# Reshaping a nanobody against a bacterial DUF302 protein

Our target was a bacterial DUF302 domain-containing protein, possibly one domain of a longer chain. The site spanned helices, strands and loops, including a stretch near the amino terminus.

Target sequence: MEQPDFSYTVTTARDFEAAVKAVEEATAAQGMKVQHVHDVQATLRSKGYDSDPLKIIEICNARYAHEVLAKDILISLMMPCKINVYVRDGKTYISALRPTMLAQFFPHARLEEVAREVDTKIRTIVEAAR

Starting nanobody (VHH): QLQLQESGPGLVKPSETLSLTCTVSGGSSKPEAIVEGWIRQPPGKGLEWIGHIDDFGFTYYNPSLENRVTISVDTSKNQFSLKLSSVTAADTAVYYCARADFYIVGNKLQPKVYRGQGTLVTVSS

A model of the two together, with the target as the first chain:
């Protein structure tokens, strides 16, 4: 199956909770901070819906955030970077939006260099956690 | 065409809560995902993001304001709102609501980003 060009997705042999922990540890190893972890399954259950496990892991680096927001404040609508861990058909996936898409969305902001730097860190985190 | 309009009191007393509503009108497409949020510009200063809310109801706040900010959605009225508690003169600013609609076209993600006209809120005793 062809992957979309806006995301990076891998499968892992780790179970769901082990994959979440692996992402958190790999994030710290890259000098980035896990700011919040959102439990989508728990949120949907509280509203009466069944779903497979999904966690959204917010990751940030204050230097990168400061740099991009100075260029265009509306980039904030797409922040912070996120790495998701989810289960589908019994398989655990780790997935992230590629920060390089920001350069396409905000071409006037000249984000190519910072977006590539963050994209490299995101891919390293995802591969270390798989 | 989708439009955003801020509404709320233009004058708020110190220590009280600033409350603004953004009304969303127009638009006929159903995006894959929506993000709605708030930014502000204090007089003579640059723009500052406040926070936003996603389709799941998760909020993402500027850490410097996190303890004082609540963003919420009323889908029945096509509105989302900002509450900022314990205001001081430093919170005087032009406040803008903003929204991003995300579409998937083929294998590409395409956002549309909208911003309101802005409303001045003055914090004064």
């Amino acid at each position: 199956m062809e992957q979309p060009d806006f995301s990076y997705t891998v499968t892992t042999a780790r179970d769901f909770e082990a994959a979440v922990k692996a992402v958190e540890e790999a994030t710290a190893a890259q000098g980035m901070k896990v700011q919040h972890v959102h439990d989508v399954q728990a949120t949907l259950r509280s509203k009466g819906y069944d779903s497979d496990p999904l966690k959204i892991i917010e990751i940030c680096n204050a230097r990168y955030a400061h740099e991009v927001l100075a260029k265009d404040i509306l980039i904030s609508l797409m922040m912070p970077c996120k790495i998701n861990v989810y289960v589908r058909d019994g398989k655990t996936y780790i997935s992230a939006l590629r920060p390089t898409m920001l350069a396409q969305f905000f071409p006037h902001a000249r984000l190519e260099e910072v977006a590539r730097e963050v994209d490299t860190k995101i891919r390293t985190i995802v591969e270390a956690a798989r | 065409q989708l439009q955003l309009q801020e509404s709320g009191p233009g004058l708020v007393k110190p220590s009280e809560t600033l409350s603004l509503t953004c009304t969303v009108s127009g638009g006929s497409s159903k995006p894959e995902a929506i993000v709605e949020g708030w930014i502000r510009q204090p007089p003579g200063k640059g723009l500052e993001w406040i926070g936003h809310i996603d389709d799941f109801g998760f909020t993402y706040y500027n850490p410097s304001l996190e303890n004082r900010v609540t963003i919420s959605v009323d889908t029945s009225k096509n509105q989302f709102s900002l509450k900022l508690s314990s205001v001081t003169a430093a919170d005087t600013a032009v406040y803008y609501c903003a929204r991003a609609d995300f579409y998937i076209v083929g294998n590409k993600l395409q956002p549309k980003v909208y911003r309101g006209q802005g409303t001045l809120v003055t914090v004064s005793s």

All structures and outcomes here were computed, and none was checked experimentally. Numbering runs sequentially along each chain rather than by an antibody scheme. Each trial made swaps in the best binder so far, which we'll call the incumbent.

## Trial 1: p.Ser29Glu/p.Val113Ala

For this binder, p.Ser29Glu/p.Val113Ala greatly hindered predicted binding. Ser29 in CDR1 had no steady contact, while Val113 in CDR3 rested against target Leu74. The variant could not be placed reliably. Alanine may have been too short, but either swap could have been responsible.

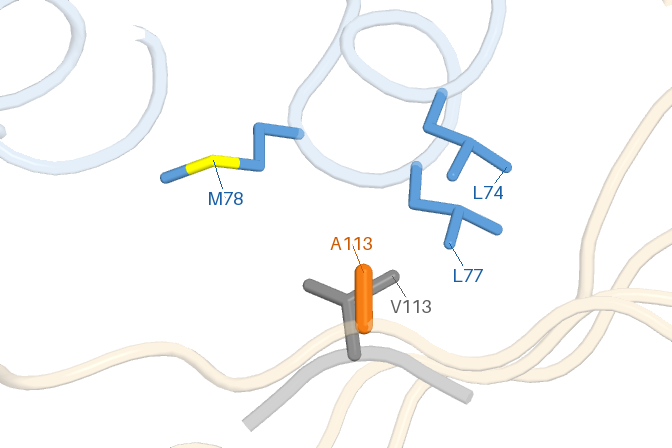
Binder p.Val113Ala near target Leu74, Leu77 and Met78, with the old side chain gray, the new one orange and target residues blue. These views use one predicted model apiece and draw its polar contacts as dashes; some don't hold up in repeat predictions, and the text doesn't count them.

## Trial 2: p.Tyr60Glu

Once p.Tyr60Glu was made, the modelled interaction was severely undermined, leaving no dependable pose. This CDR2 tyrosine had lain against target His38, Glu58, Pro80 and Lys82. Glutamate plausibly brought negative charge too near Glu58.

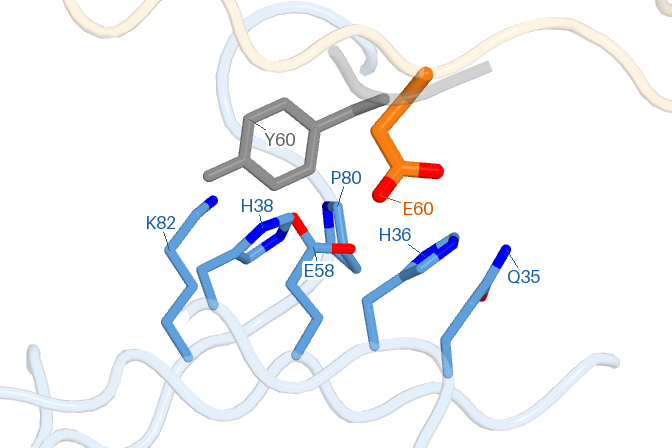
Binder p.Tyr60Glu near target His38, Glu58, Pro80 and Lys82.

## Trial 3: p.Leu109Val

Next came p.Leu109Val; relative to the incumbent, predicted binding deteriorated sharply. Leu109 in CDR3 had nestled against target Phe6 and Phe105. The variant's placement was uncertain, but the shorter valine may have struggled to reach those rings.

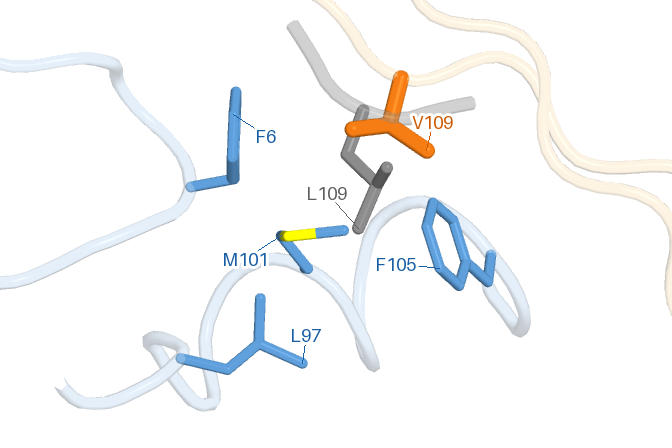
Binder p.Leu109Val near target Phe6 and Phe105.

## Trial 4: p.Val113Tyr

The complex bearing p.Val113Tyr was predicted to be far looser than the incumbent's. No convincing arrangement emerged, perhaps because tyrosine was too bulky for valine's place beside target Leu74. The starting design remained the incumbent.

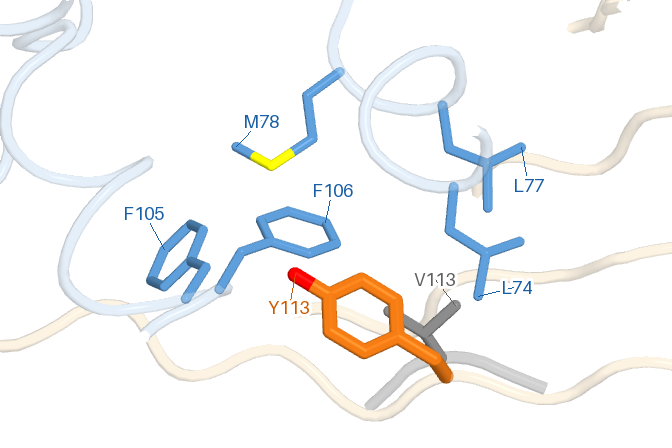
Binder p.Val113Tyr near target Leu74, Met78 and Phe106.

## Trial 5: p.Glu36Arg/p.Tyr60Asn

For this binder, p.Glu36Arg/p.Tyr60Asn helped predicted binding, and both swaps were carried forward. Asn60 traded tyrosine's broad packing for hydrogen bonds to target Gln35 and Glu58. A neutral amide can donate a hydrogen bond to a carboxylate, which may explain its fit here.

In CDR1, Glu36 had no steady partner, and Arg36 only grazed target Leu77. Elsewhere, binder Asn107 gained packing with target Pro4, while binder Phe58 and Ala98 lost theirs with target Ile56 and Leu77, respectively. This trial alone could credit neither swap.

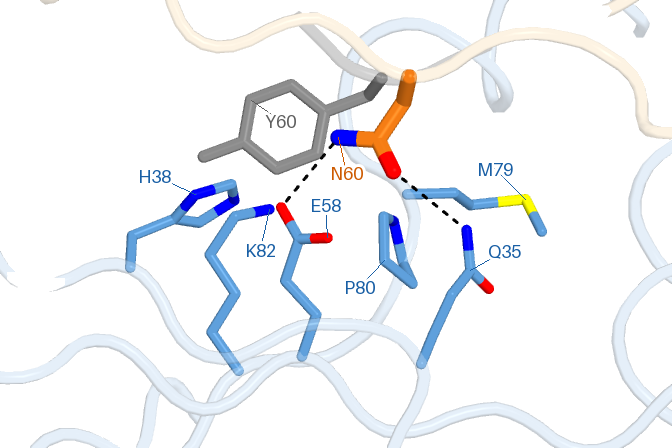
Binder p.Tyr60Asn near target Gln35 and Glu58.

## Trial 6: p.Ile104Val/p.Leu109Ile

Once p.Ile104Val/p.Leu109Ile was made in CDR3, the modelled interaction was undermined. Shortening Ile104 removed its contact with target Phe6. Residue 109 kept Phe6 but exchanged target Leu97 for Met101 and Phe105, and binder Phe58 regained target Ile56. Either lost reach or altered branching could have outweighed those gains.

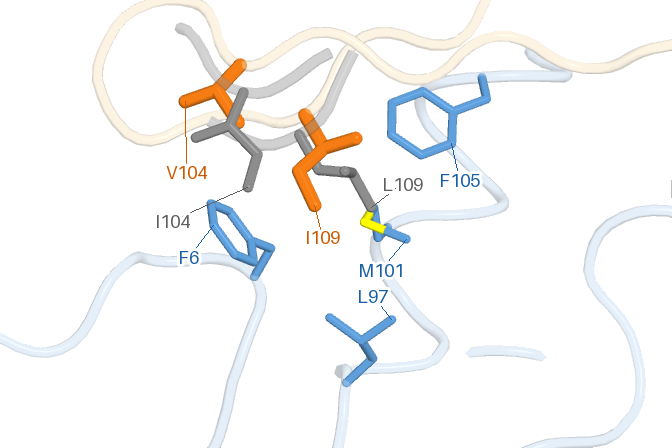
Binder p.Ile104Val/p.Leu109Ile near target Phe6, Leu97, Met101 and Phe105.

## Trial 7: p.Asn107Trp

With p.Asn107Trp, predicted binding deteriorated steeply relative to the incumbent, and no trustworthy pose appeared. This CDR3 asparagine had hydrogen-bonded to target Glu2, touched Pro4 and paired backbone to backbone with Asp5. A large indole probably disturbed that fit along the target's amino terminus.

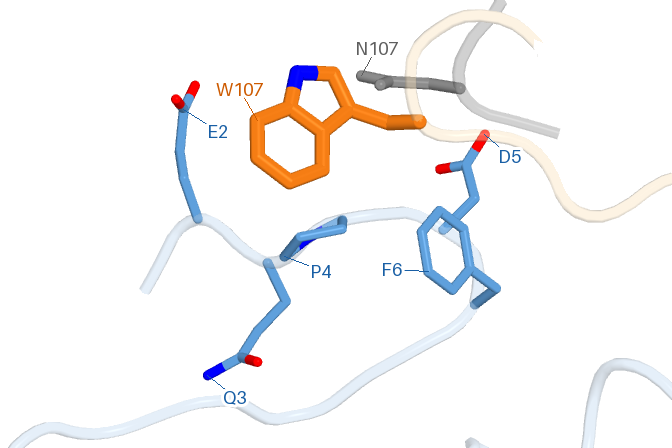
Binder p.Asn107Trp near target Glu2, Pro4 and Asp5.

## Trial 8: p.Phe58Met

The complex bearing p.Phe58Met was expected to be much looser than the incumbent's, and its geometry was unresolved. Phe58 in CDR2 had leaned on target His38 and Val40. Methionine is also hydrophobic, but may have been too flexible to replace the ring.

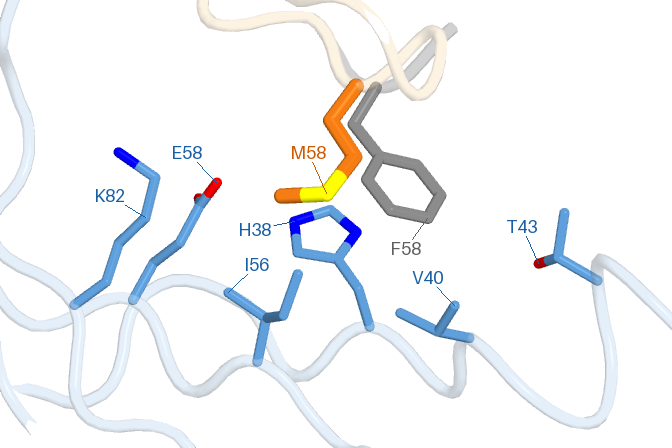
Binder p.Phe58Met near target His38 and Val40.

## Trial 9: p.Ala98Glu

For this binder, p.Ala98Glu strongly hindered predicted binding, leaving its placement uncertain. Ala98 in CDR3 had only brushed target Leu74 and Leu77. A longer, charged side chain was presumably hard to accommodate beside those leucines.

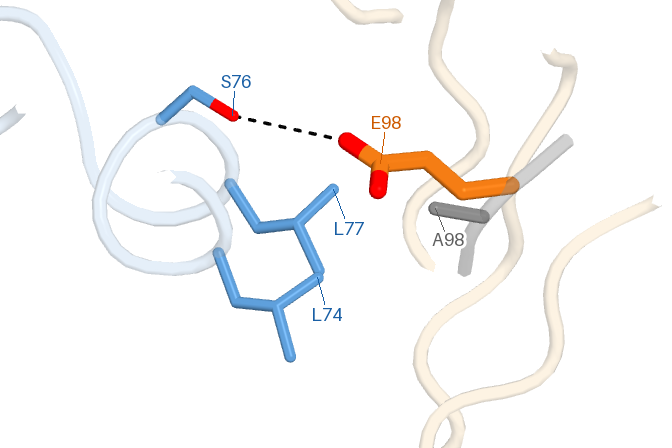
Binder p.Ala98Glu near target Leu74 and Leu77.

## Trial 10: p.Phe56Leu

Once p.Phe56Leu was made, the modelled interaction was greatly strengthened, giving a new incumbent. Both side chains met target Val40 from CDR2, and binder Ala98 now regained its packing against target Leu77. The smaller leucine perhaps let the binder settle better, though these contacts hardly explained so large a gain.

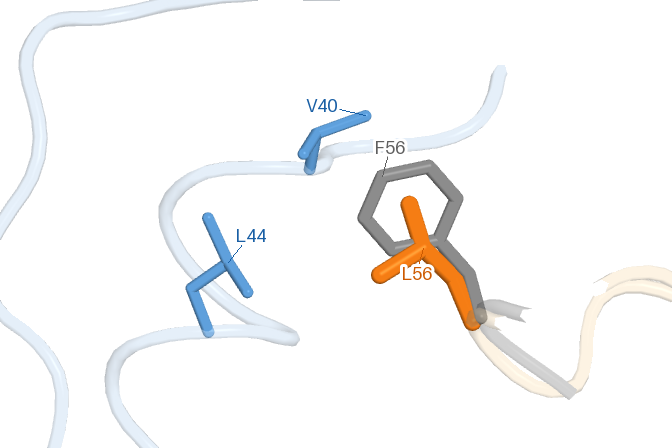
Binder p.Phe56Leu near target Val40 and Leu44.

## Trial 11: p.Leu109Ile

Then came p.Leu109Ile alone; relative to the incumbent, predicted binding deteriorated. Isoleucine kept target Phe6 and Phe105 but lost Met101, and binder Lys108 stopped packing against target Asp5. Together with the valine result, this suggested that branching next to the backbone suited position 109 poorly.

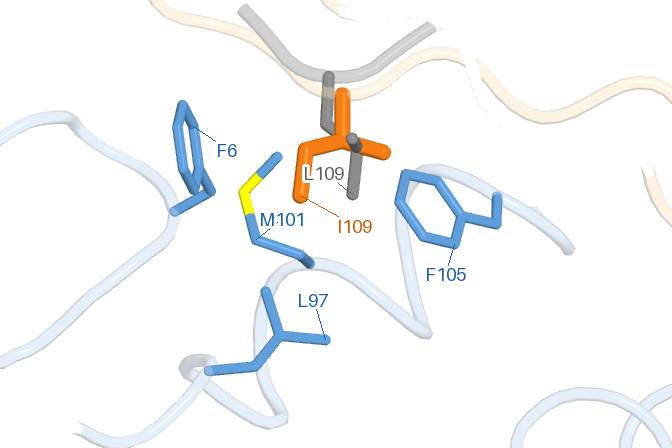
Binder p.Leu109Ile near target Phe6, Met101 and Phe105.

## Trial 12: p.Asn60Phe

The complex bearing p.Asn60Phe was predicted to be far looser than the incumbent's. The ring lay against target His38, Glu58, Pro80 and Lys82 but forfeited the hydrogen bonds to Gln35 and Glu58. Binder Glu66 gained a hydrogen bond to target His36, while binder Leu56 lost target Val40. Covering a carboxylate without offering it a partner was probably costly.

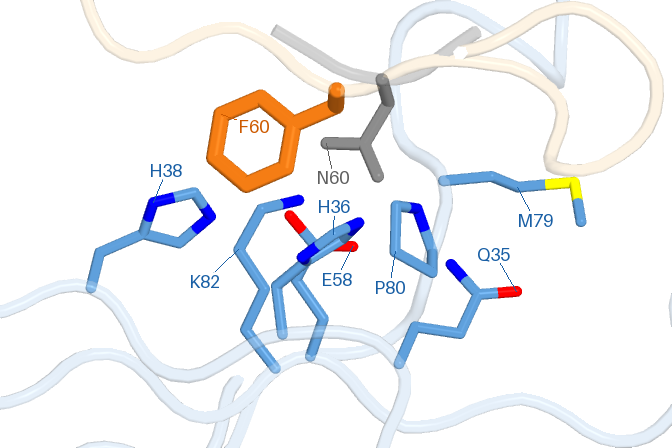
Binder p.Asn60Phe near target Gln35, His38 and Glu58.

## Trial 13: p.Phe58Thr/p.Pro111Ile

For this binder, p.Phe58Thr/p.Pro111Ile badly hindered predicted binding, with no reliable pose. Phe58 had covered target His38, Val40, Thr43 and Ile56, and Pro111 in CDR3 had met target Met78 and Phe105. Threonine may have been too small and polar, but the swaps' effects could not be separated.

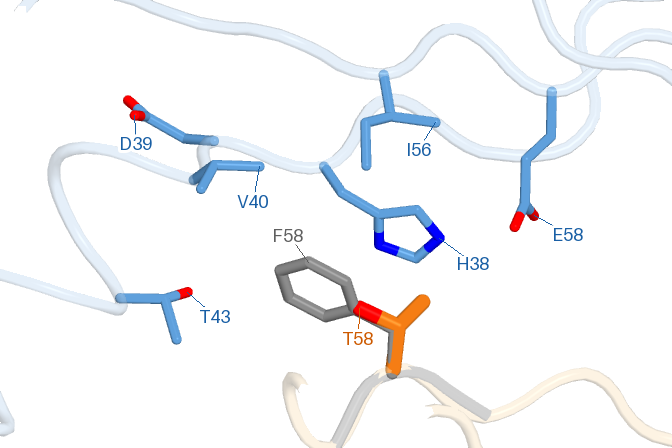
Binder p.Phe58Thr, laid onto the earlier design's pose, near target His38, Val40, Thr43 and Ile56.

## Trial 14: p.Asn60Tyr

Once p.Asn60Tyr restored the original residue, the modelled interaction was undermined. Packing against target His38, Glu58, Pro80 and Lys82 again replaced asparagine's hydrogen bonds. Binder Glu66 bonded to target His36, and binder Lys108 lost its packing with target Asp5.

Because Arg36 stayed, this reversal showed that Asn60 itself was favored in this background. Tyrosine's polar hydroxyl may explain why it cost less than phenylalanine.

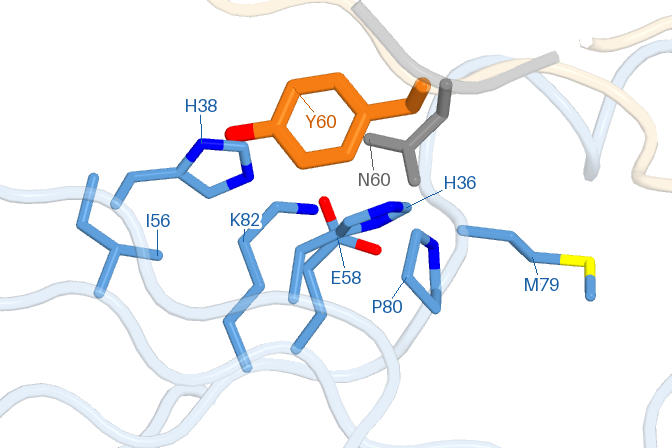
Binder p.Asn60Tyr near target His38, Glu58, Pro80 and Lys82.

## Trial 15: p.Arg99Tyr

With p.Arg99Tyr, predicted binding fell far below the incumbent's. Both residues merely skimmed target Leu77 from CDR3, and binder Lys108 lost its packing with target Asp5. The contacts left so large a drop unexplained.

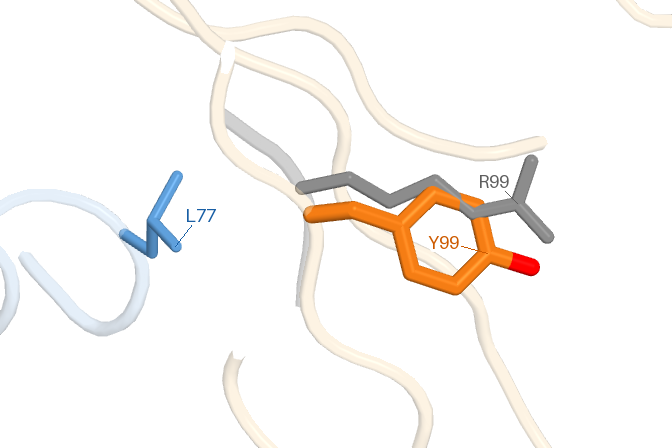
Binder p.Arg99Tyr near target Leu77.

## Trial 16: p.His52Tyr

The complex bearing p.His52Tyr was expected to be much looser than the incumbent's and could not be modelled confidently. His52 in CDR2 had hydrogen-bonded to the backbone of target Ser76 and Met79 while touching Leu77. The longer tyrosine probably could not reproduce that geometry.

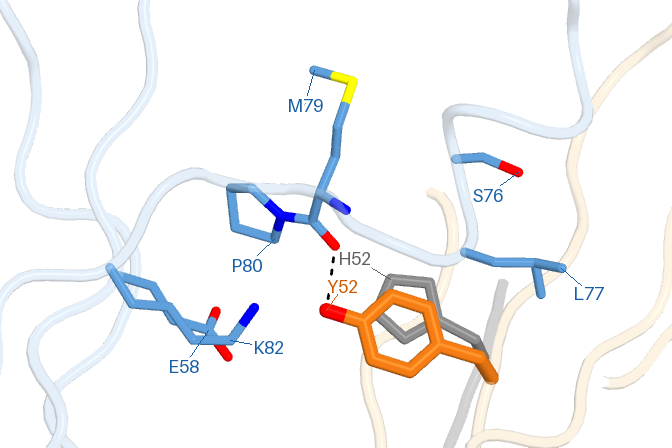
Binder p.His52Tyr near target Ser76, Leu77 and Met79.

## Trial 17: p.Pro111Leu

For this binder, p.Pro111Leu helped predicted binding and was carried forward. Leucine kept target Met78 and Phe105 and also reached Phe106, plausibly filling that hydrophobic patch more fully. Binder Lys108 lost packing with target Asp5 here too, so that loss alone was an unlikely explanation for earlier setbacks.

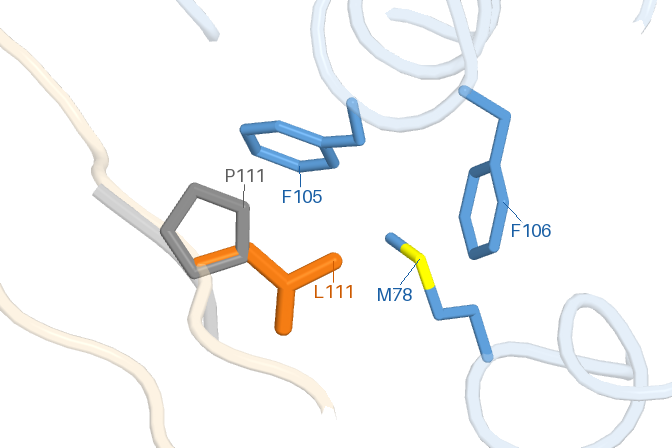
Binder p.Pro111Leu near target Met78, Phe105 and Phe106.

## Trial 18: p.Phe58Ile/p.Val113Ile

Once p.Phe58Ile/p.Val113Ile was made, the modelled interaction was roughly preserved, and the incumbent stayed. Ile58 retained target His38 but gave up Val40, Thr43 and Ile56, while Ile113 kept target Leu74 and added Phe106. A gain may have offset a loss, although neither swap was tested alone.

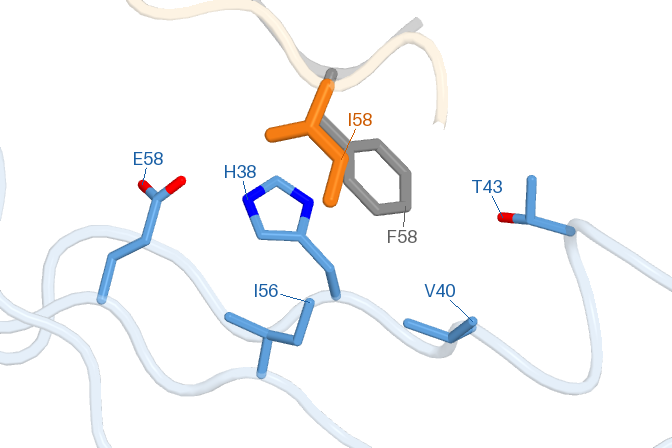
Binder p.Phe58Ile near target His38, Val40, Thr43 and Ile56.

## The resulting design

The best design carried p.Glu36Arg/p.Phe56Leu/p.Tyr60Asn/p.Pro111Leu. It was predicted to bind far better than the starting nanobody, with a confidently modelled interface.

Final sequence: QLQLQESGPGLVKPSETLSLTCTVSGGSSKPEAIVRGWIRQPPGKGLEWIGHIDDLGFTNYNPSLENRVTISVDTSKNQFSLKLSSVTAADTAVYYCARADFYIVGNKLQLKVYRGQGTLVTVSS

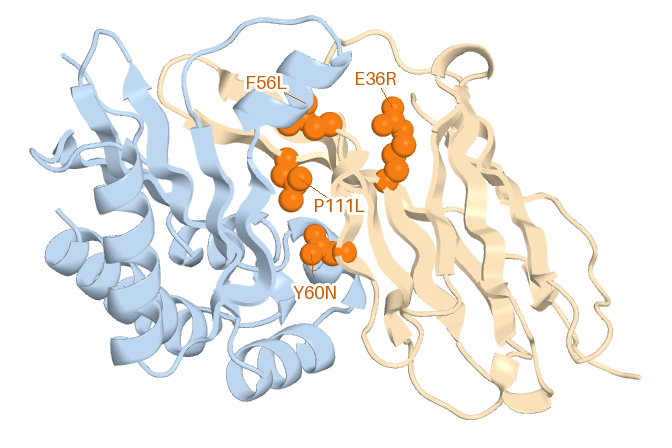
The whole final complex, with the target pale blue, the binder pale orange and side chains that differ from the start as orange spheres.

## What this target wants from a binder

The predictions favored hydrophobic side chains of particular shapes: leucine at binder position 56 beside target Val40, at 109 against target Phe6 and Phe105, and at 111 against target Met78, Phe105 and Phe106. Binder Phe58 and Val113 served well, with isoleucines tolerated as a pair. Framework residues Ile39, Leu47 and Trp49 covered target Ile73 but were never varied.

At polar spots, the predictions favored compact hydrogen-bonding residues: binder Asn60 facing target Glu58, His52 addressing the target backbone at Ser76 and Met79, and Asn107 following the target's amino terminus.

In the binder, they argued against glutamate at 60 or 98, valine or isoleucine at 109, methionine at 58, and large aromatic replacements at 52, 60, 99, 107 or 113. Overall, matching local shape and polarity appeared to matter more than touching more of the target.